# Mutational analysis of a nanobody against a Pseudogymnoascus DUF4219 protein

The target is a DUF4219 domain-containing protein from Pseudogymnoascus.

Target sequence: MSPIPPQYSIYKLKNPDNFEEWRSQLQAILLITDPDAWDTVALGVETLKERDLPPRDYDRSSKIALGWMLLTMEPSKRGSYRQMKNPNELMRLLFSHFTTKFTVWGSFEDFIGEAEA

Starting nanobody, numbered sequentially: EVQLLESGGGEVQPGGSLRLSCAASGFIPNIVGKSWYRQAPGKQREWVSTIYSSGKIRYAESVKGRFTISRDNAKNTLYLQMSSLRAEDTAVYYCATLYYTDTEERIILSSYWGQGTLVTVKP

Here is the predicted structure of the unmutated complex.
């Protein structure tokens, strides 16, 4: 059997111009690849462990989410962020940096689409 | 060349059980997850279950509690144990493997699909 044509792709994060599309595509890829990974970006592992008893394996999902965030960045920029261990903090940093001039978003929570509670 | 080959389909009475297998030949790098889908005559293909590379599992509501997905990574084989079968489970069952390719500008998600195995639950 031959591979079917690509069904989904994400352009790597390069600059403010593609940040919103990248975030949207990242959400889709995380939902496809791990059931909890997007929530670790949107809410964070600490919040999820406090809400969800008994907690699911959020530490593994957090690592998966961080891995996809780094992999979907322009390769030359990955080294600047590889020491970060928290995907929620990384996304908040990117939001702060990339949305200061032209954003219609009122808050990080509005931007992230308020991860499922 | 990668091939996915389903087996284990057949005819069964209502309430019966079948176990489907999907053997992969060839190497698939960067696997994200392995899934079962089904397509009944005249209907669109529908998702049945996924086992992610992490080992986490999801099921469609219509099969939850009756079907069990599993894998044997040493044998490169995906399984679907079906029990309490109903007439509405009659379909061609397909396995699929989702993987990604890392290019300079993009990450691309793609799937390999098997040819399908027919499951018929008699009325």
């Amino acid at each position: 059997m031959s591979p079917i044509p690509p069904q989904y792709s994400i352009y790597k994060l390069k600059n403010p111009d593609n940040f919103e599309e990248w975030r949207s595509q990242l959400q889709a890829i995380l939902l496809i690849t791990d059931p909890d990974a997007w929530d670790t970006v949107a809410l964070g592992v600490e919040t999820l462990k406090e809400r969800d008893l008994p907690p699911r394996d959020y530490d593994r999902s957090s690592k998966i989410a961080l891995g996809w965030m780094l992999l979907t960045m322009e390769p030359s920029k990955r080294g600047s962020y590889r020491q970060m261990k928290n995907p929620n903090e990384l996304m908040r940093l990117l939001f702060s940096h990339f949305t200061t001039k032209f954003t219609v978003w009122g808050s990080f929570e509005d931007f992230i689409g308020e991860a499922e509670a | 060349e990668v091939q996915l080959l389903e087996s284990g389909g057949g005819e069964v009475q209502p309430g019966g059980s079948l176990r489907l297998s999907c053997a992969a030949s060839g190497f698939i790098p960067n696997i994200v997850g392995k899934s079962w889908y089904r397509q009944a005559p005249g209907k669109q293909r529908e998702w049945v279950s996924t086992i992610y590379s992490s080992g986490k599992i999801r099921y469609a509501e219509s099969v939850k509690g009756r079907f069990t997905i599993s894998r044997d990574n040493a044998k490169n084989t995906l399984y679907l144990q079906m029990s309490s079968l109903r007439a509405e489970d009659t379909a061609v069952y397909y396995c699929a493997t989702l993987y990604y390719t890392d290019t300079e500008e993009r990450i691309i998600l793609s799937s390999y699909w098997g040819q399908g195995t027919l499951v018929t639950v008699k009325p």

All structures and binding outcomes here are in silico predictions rather than measurements.

## CDR1 and CDR2

Introduced into the starting nanobody, Gly33Tyr produces no net change in predicted binding. Glycine at this CDR1 position makes no stable contact, whereas tyrosine rests against target Met1 and Ile32. The added packing brings no evident benefit in this background, and the mutation is not retained.

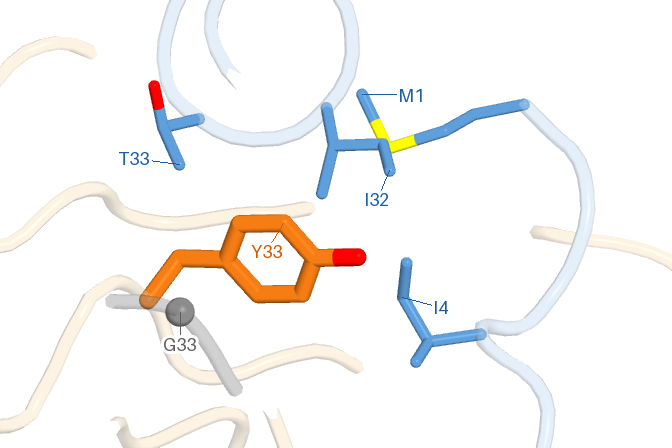
Gly33Tyr is shown with target Met1, Ile4, Ile32 and Thr33, with the old residue gray, the new one orange and the target residues blue. In every panel, a dashed line is a polar contact in that particular model; the discussion ignores those that don't recur across predictions.

Relative to the starting nanobody, Val32Ile + Lys56Arg + Arg106Gly is predicted to favor complex formation. Binder Ile32 meets target Thr33 and Trp68 as valine does, with a larger hydrophobic side chain. In CDR2, Arg56 keeps the salt bridge to target Asp36 but loses contact with Asp34 and Ser61, while Gly106 in CDR3 gives up packing against target Tyr11. These contacts do not readily explain the gain, and no mutation can be credited alone. The mutant becomes the parent sequence, the best design so far and the basis for further mutations.

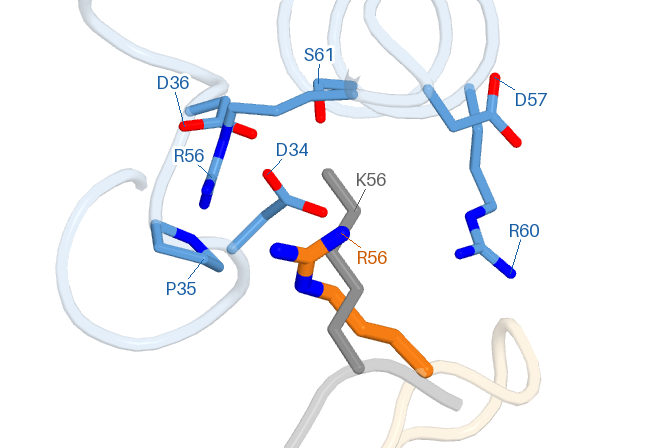
Lys56Arg is shown with target Asp34, Pro35, Asp36, Arg56 and Ser61.

## CDR3 and the target strand leading to Lys12

With Tyr99Phe + Thr103Gly + Ile108Thr in place, the nanobody is expected to bind more loosely. Binder position 99 has no stable contact either way, and Gly103 preserves the backbone hydrogen bond to target Lys12. Thr108 gains packing against target Gln7 and a hydrogen bond to Ser9, so the contacts leave the loss unexplained.

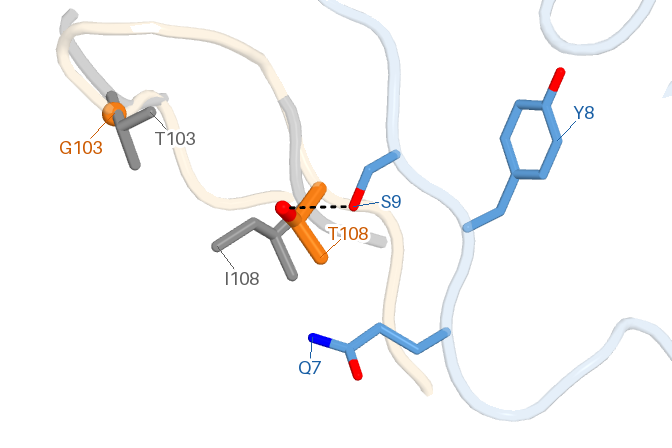
Ile108Thr and Thr103Gly are shown with target Gln7, Tyr8 and Ser9.

Glu105Tyr appears to hurt predicted binding. Binder Glu105 forms a main-chain hydrogen bond with target Lys12, whereas the tyrosine only grazes target Ile10, Tyr11 and Lys12. Loss of that backbone pairing is a plausible cause.

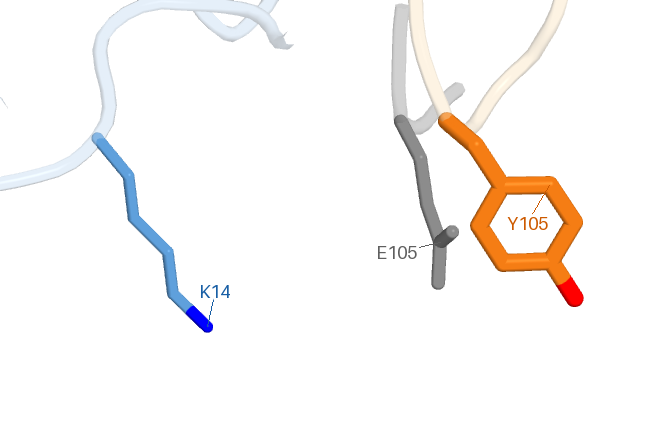
Glu105Tyr is shown with target Lys14.

Introduced into the parent sequence, Asp102Gly produces a large loss in predicted binding. Binder Asp102 forms a salt bridge with target Lys12, and the mutant cannot be placed reliably on the target. Glycine removes the negative charge and increases backbone freedom, either of which could unsettle CDR3.

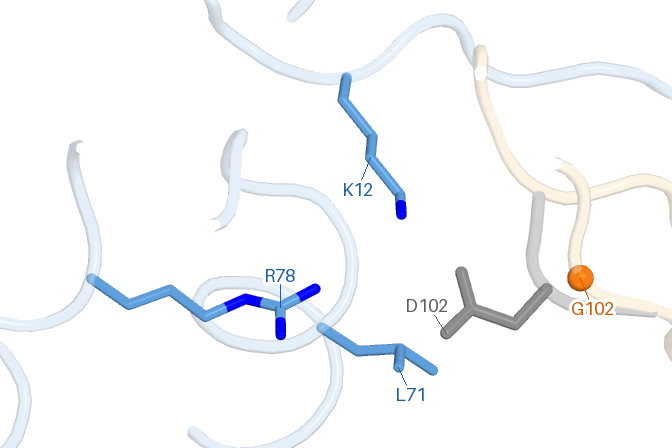
Asp102Gly is shown with target Lys12, Leu71 and Arg78.

Relative to the parent sequence, Ile32His + Glu104Ile + Glu105Arg is predicted to strongly disfavor complex formation. In the parent, binder Ile32 lies against target Thr33 and Trp68, while Glu104 skims target Lys12 and Glu105 pairs with its backbone. The mutant has no well-defined binding mode. A polar group beside the tryptophan and a more positive loop near the lysine could both contribute.

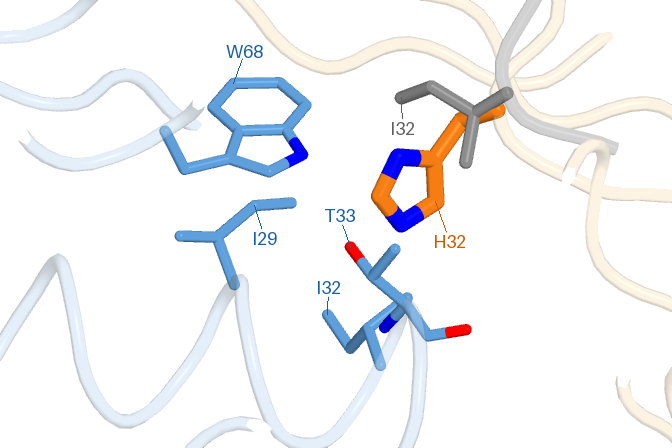
Ile32His is shown with target Ile29, Ile32, Thr33 and Trp68.

Carrying Tyr52Ser + Leu109Asp + Ser110Thr, the nanobody is expected to bind far more loosely. The parent's Tyr52 hydrogen-bonds to the backbone of target Ile32 and packs against Thr33. Its Leu109 lightly contacts target Ile29 and Ile32, and its Ser110 has no stable partner. No reliable complex emerges for the mutant, perhaps because it lacks the aromatic ring or places a carboxylate beside hydrophobic residues.

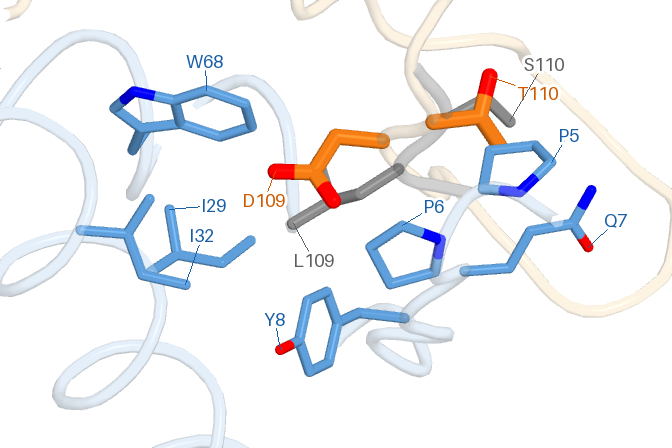
Leu109Asp and Ser110Thr are superimposed on the parent's pose, with target Tyr8, Ile29, Ile32 and Trp68.

Thr103Gln + Glu105Tyr + Ser111Phe appears neutral for predicted binding. Binder Gln103 and Tyr105 both pack against target Tyr8 and keep their backbone hydrogen bonds to Lys12, while Phe111 finds no stable partner. Binder Ile107 trades packing against target Ile10 and Trp68 for Lys12. Tyrosine at 105 thus seems tolerable when the backbone pairing survives. The parent sequence is unchanged.

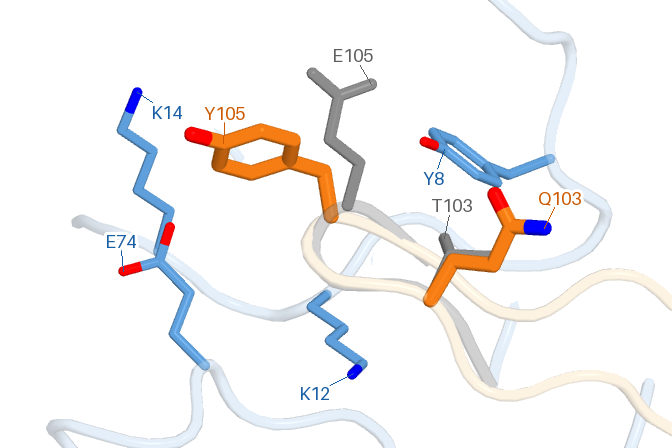
Glu105Tyr and Thr103Gln are shown with target Tyr8, Lys12, Lys14 and Glu74.

Introduced into the parent sequence, Tyr52Asn + Glu105Ala + Ser111Trp produces a large loss in computed binding. Binder Ala105 retains the main-chain bond with target Lys12, and Trp111 gains contact with target Pro5. Asn52, however, loses the tyrosine's hydrogen bond to target Ile32 and its packing against Thr33. This makes position 52 a likely contributor, although its effect is not isolated.

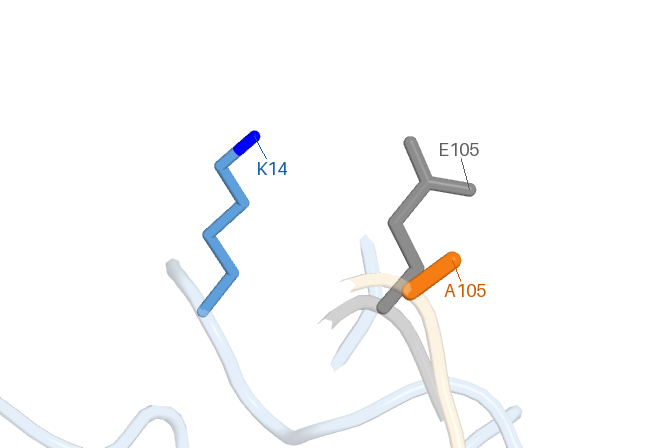
Glu105Ala is shown with target Lys14.

## The target's N-terminus and helical face

Relative to the parent sequence, Gly33Tyr + Ile107Val + Ile108Thr is predicted to favor complex formation. Binder Tyr33 packs against target Met1, Ile4 and Thr33 and hydrogen-bonds to the backbone of target Ile32. Val107 keeps its main-chain pairing with target Ile10 and its contacts with Trp68 and Leu71, exchanging packing against Ile10 for Thr72. Thr108 adds contact with target Gln7 and a hydrogen bond to Ser9.

Framework Tyr37 and Trp47 also engage the target's N-terminus, while binder Tyr52 and Arg56 lose contacts. Because Gly33Tyr alone is neutral and Ile108Thr also occurs in an unfavorable mutant, the gain may depend on the combination. All three mutations enter the parent sequence.

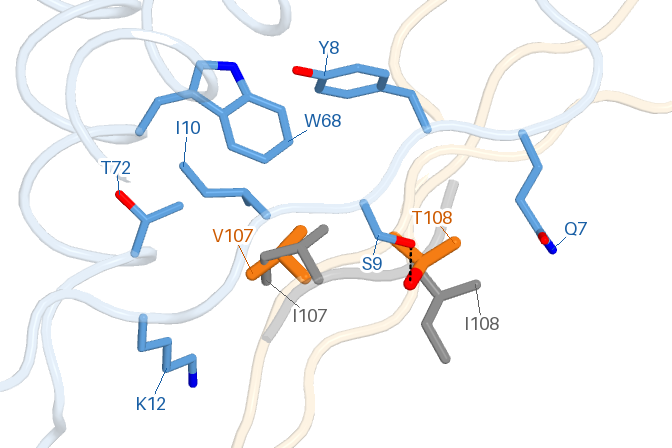
Ile107Val and Ile108Thr are shown with target Gln7, Ser9, Ile10, Trp68 and Thr72.

With Tyr33Arg in place, the nanobody is expected to bind far more loosely. Arginine preserves the hydrogen bond to target Ile32 but not the packing against Met1, Ile4 and Thr33, and binder Tyr37 and Trp47 release the N-terminus. The aromatic ring therefore seems to support a patch that the hydrogen bond alone cannot hold.

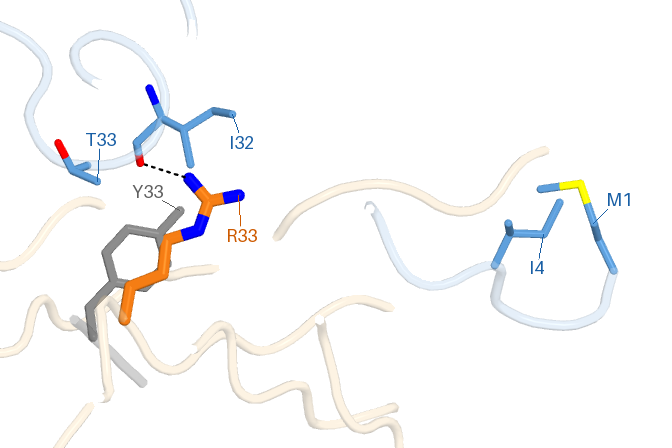
Tyr33Arg is shown with target Met1, Ile4, Ile32 and Thr33.

Ser54Asp appears to help predicted binding. This CDR2 serine has no stable contact in the parent, whereas aspartate forms a salt bridge with Arg60 on a target helix. As the only mutation, it accounts for the gain, probably through charge complementarity, and it joins the parent sequence.

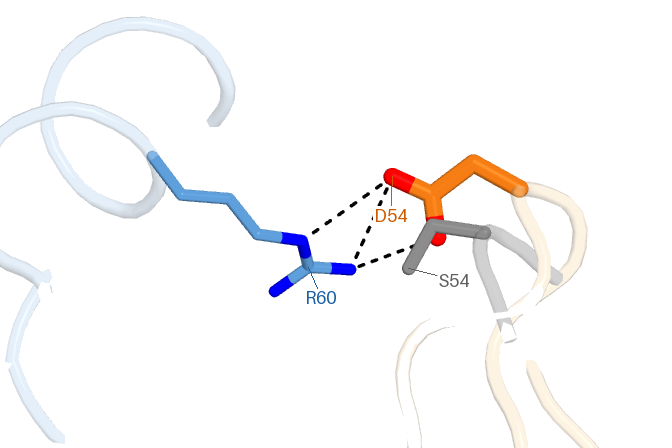
Ser54Asp is shown with target Arg60.

## The CDR3 strand and neighboring loops

Introduced into the parent sequence, Leu109Tyr produces a large loss in predicted binding. Binder Leu109 pairs with the backbone of target Tyr8 and sits among target Ile29, Ile32 and Trp68. Tyrosine keeps the pairing but packs against Tyr8 in place of Trp68, and binder Tyr33 loses its hydrogen bond. The larger, more polar side chain may fit this hydrophobic site poorly.

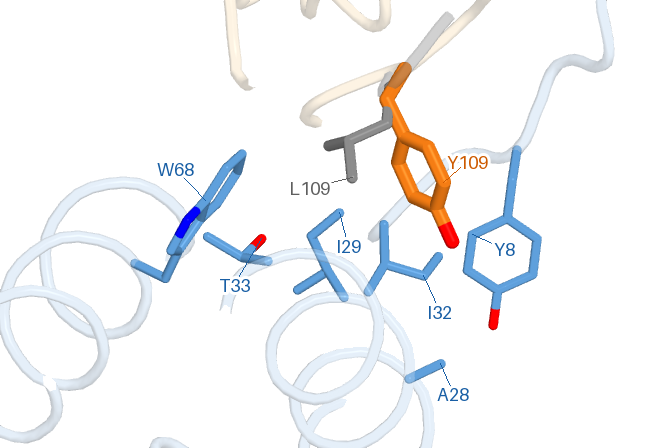
Leu109Tyr is shown with target Tyr8, Ile29, Ile32 and Trp68.

Relative to the parent sequence, Thr103Gly is predicted to leave complex formation unaffected. The backbone hydrogen bond to target Lys12 persists, suggesting that the threonine side chain is dispensable. Binder Arg56 switches its salt bridge from target Asp57 to Asp34 at no apparent cost. The parent keeps Thr103.

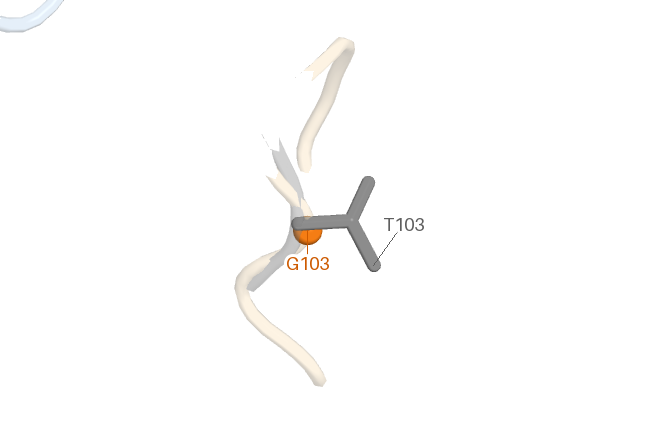
Thr103Gly is shown with no target residue near enough to be drawn.

Carrying Ile32Val + Arg58Val + Leu109Ser, the nanobody is expected to bind more loosely. Binder Val32 only brushes target Thr33 and Trp68, and Val58 loses the arginine's contact with target Pro35. Ser109 keeps the backbone pairing with target Tyr8 but no longer packs against Ile29, Ile32 or Trp68. Each side chain is smaller, so reduced packing is a likely cause, though it cannot be assigned to one position.

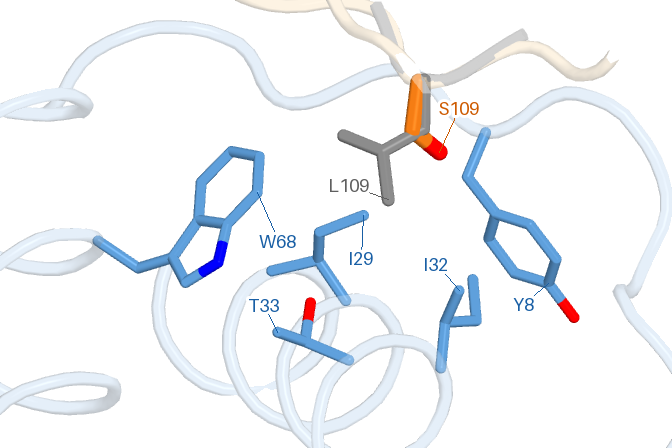
Leu109Ser is shown with target Tyr8, Ile29, Ile32 and Trp68.

Thr108Tyr appears to weaken modelled binding. Tyrosine lies against target Ser9 but forfeits the threonine's hydrogen bond to it and the contact with target Gln7. Binder Tyr33 also loses its hydrogen bond. A hydroxyl close to the backbone seems better suited to these polar strand residues.

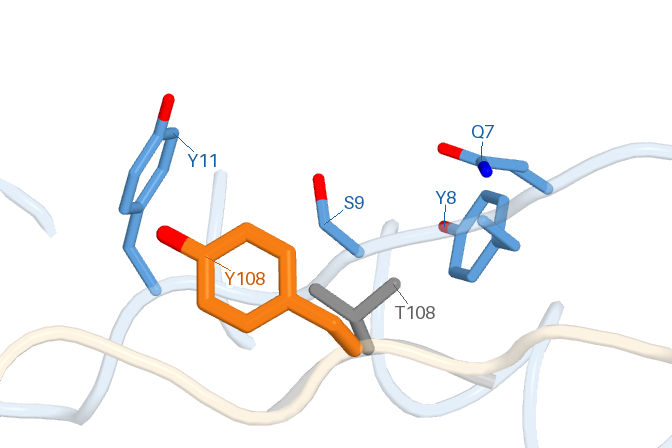
Thr108Tyr is shown with target Gln7, Tyr8, Ser9 and Tyr11.

Introduced into the parent sequence, Tyr100Phe + Glu105Asp + Ser111Phe produces a loss in computed binding. Binder Phe100 still contacts target Trp68 and Leu71, and Asp105 still pairs with target Lys12. Phe111 gains packing against target Ile4 and a main-chain bond with Pro6, but binder Tyr33 and Leu109 lose contact with target Ile4 and Ile32, respectively. The new contacts may displace more useful ones, although the three mutations are not separated.

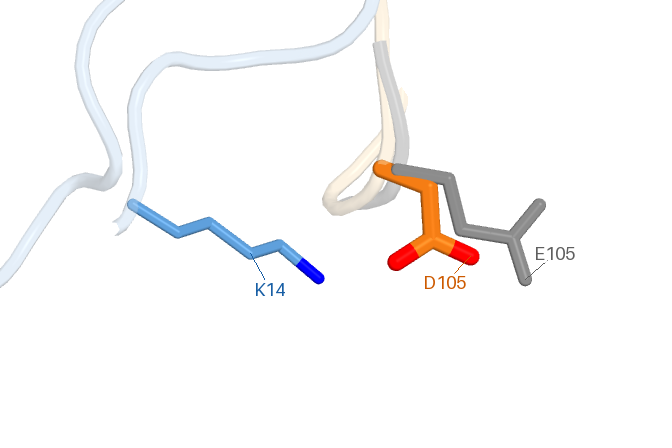
Glu105Asp is shown with target Lys14.

Relative to the parent sequence, Tyr33Arg + Asp54Glu + Asp102Glu is predicted to strongly disfavor complex formation. Binder Glu54 keeps the salt bridge to target Arg60, and Glu102 reaches target Arg78 as well as Lys12. Arg33 again lacks the tyrosine's packing against target Met1, Ile4 and Thr33. Given its effect alone, Tyr33Arg could explain the loss, leaving the value of the longer acids unresolved.

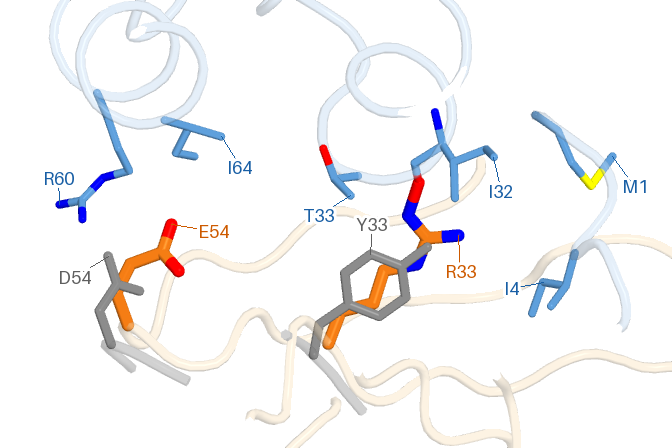
Tyr33Arg and Asp54Glu are shown with target Met1, Ile4, Ile32, Thr33 and Arg60.

With Ile32Leu + Thr50Val + Gly106Tyr in place, the nanobody is expected to bind far more loosely. Binder Leu32 retains target Trp68 but loses Thr33, Val50 gives up a marginal contact with target Met1, and Tyr106 gains packing against target Tyr11. These modest changes do not account for so large a loss.

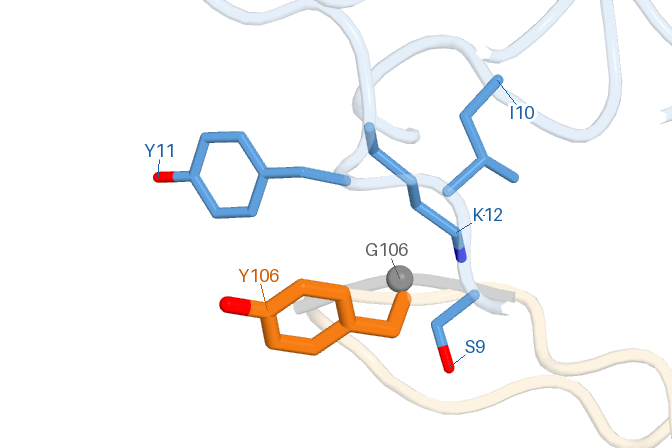
Gly106Tyr is shown with target Ser9, Ile10, Tyr11 and Lys12.

## The whole interface

The best design carries Val32Ile + Gly33Tyr + Ser54Asp + Lys56Arg + Arg106Gly + Ile107Val + Ile108Thr. Its predicted binding is far better than that of the starting nanobody, and its interface is modelled with confidence.

Final sequence: EVQLLESGGGEVQPGGSLRLSCAASGFIPNIIYKSWYRQAPGKQREWVSTIYSDGRIRYAESVKGRFTISRDNAKNTLYLQMSSLRAEDTAVYYCATLYYTDTEEGVTLSSYWGQGTLVTVKP

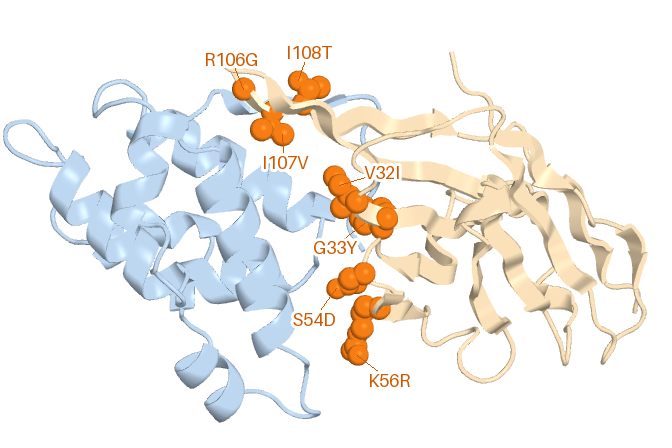
The final complex is shown with the target pale blue, the binder pale orange and the side chains that differ from the start as orange spheres.

The predictions favor a CDR3 whose backbone pairs with target Tyr8, Ile10 and Lys12 through binder positions 109, 107 and 105. Along it, they favor leucine at 109 against target Ile29, Ile32 and Trp68, threonine at 108 beside target Ser9, and a branched aliphatic residue at 107. Binder Ile32 and Tyr100 add hydrophobic cover around target Trp68, while Tyr33 and the framework aromatics Tyr37, Trp47 and Trp113 engage the target's N-terminus. Aspartates at binder positions 54 and 102 complement target Arg60 and Lys12, whereas the side chain at 103 seems to matter little.

Single mutants argue against arginine at 33, glycine at 102, and tyrosine at 108 or 109, as well as tyrosine at 105 when it breaks the backbone pairing. With less certainty, because the evidence comes from combined mutations, the predictions also disfavor small polar or acidic residues at 109, small polar residues at 52, and replacement of binder Ile32.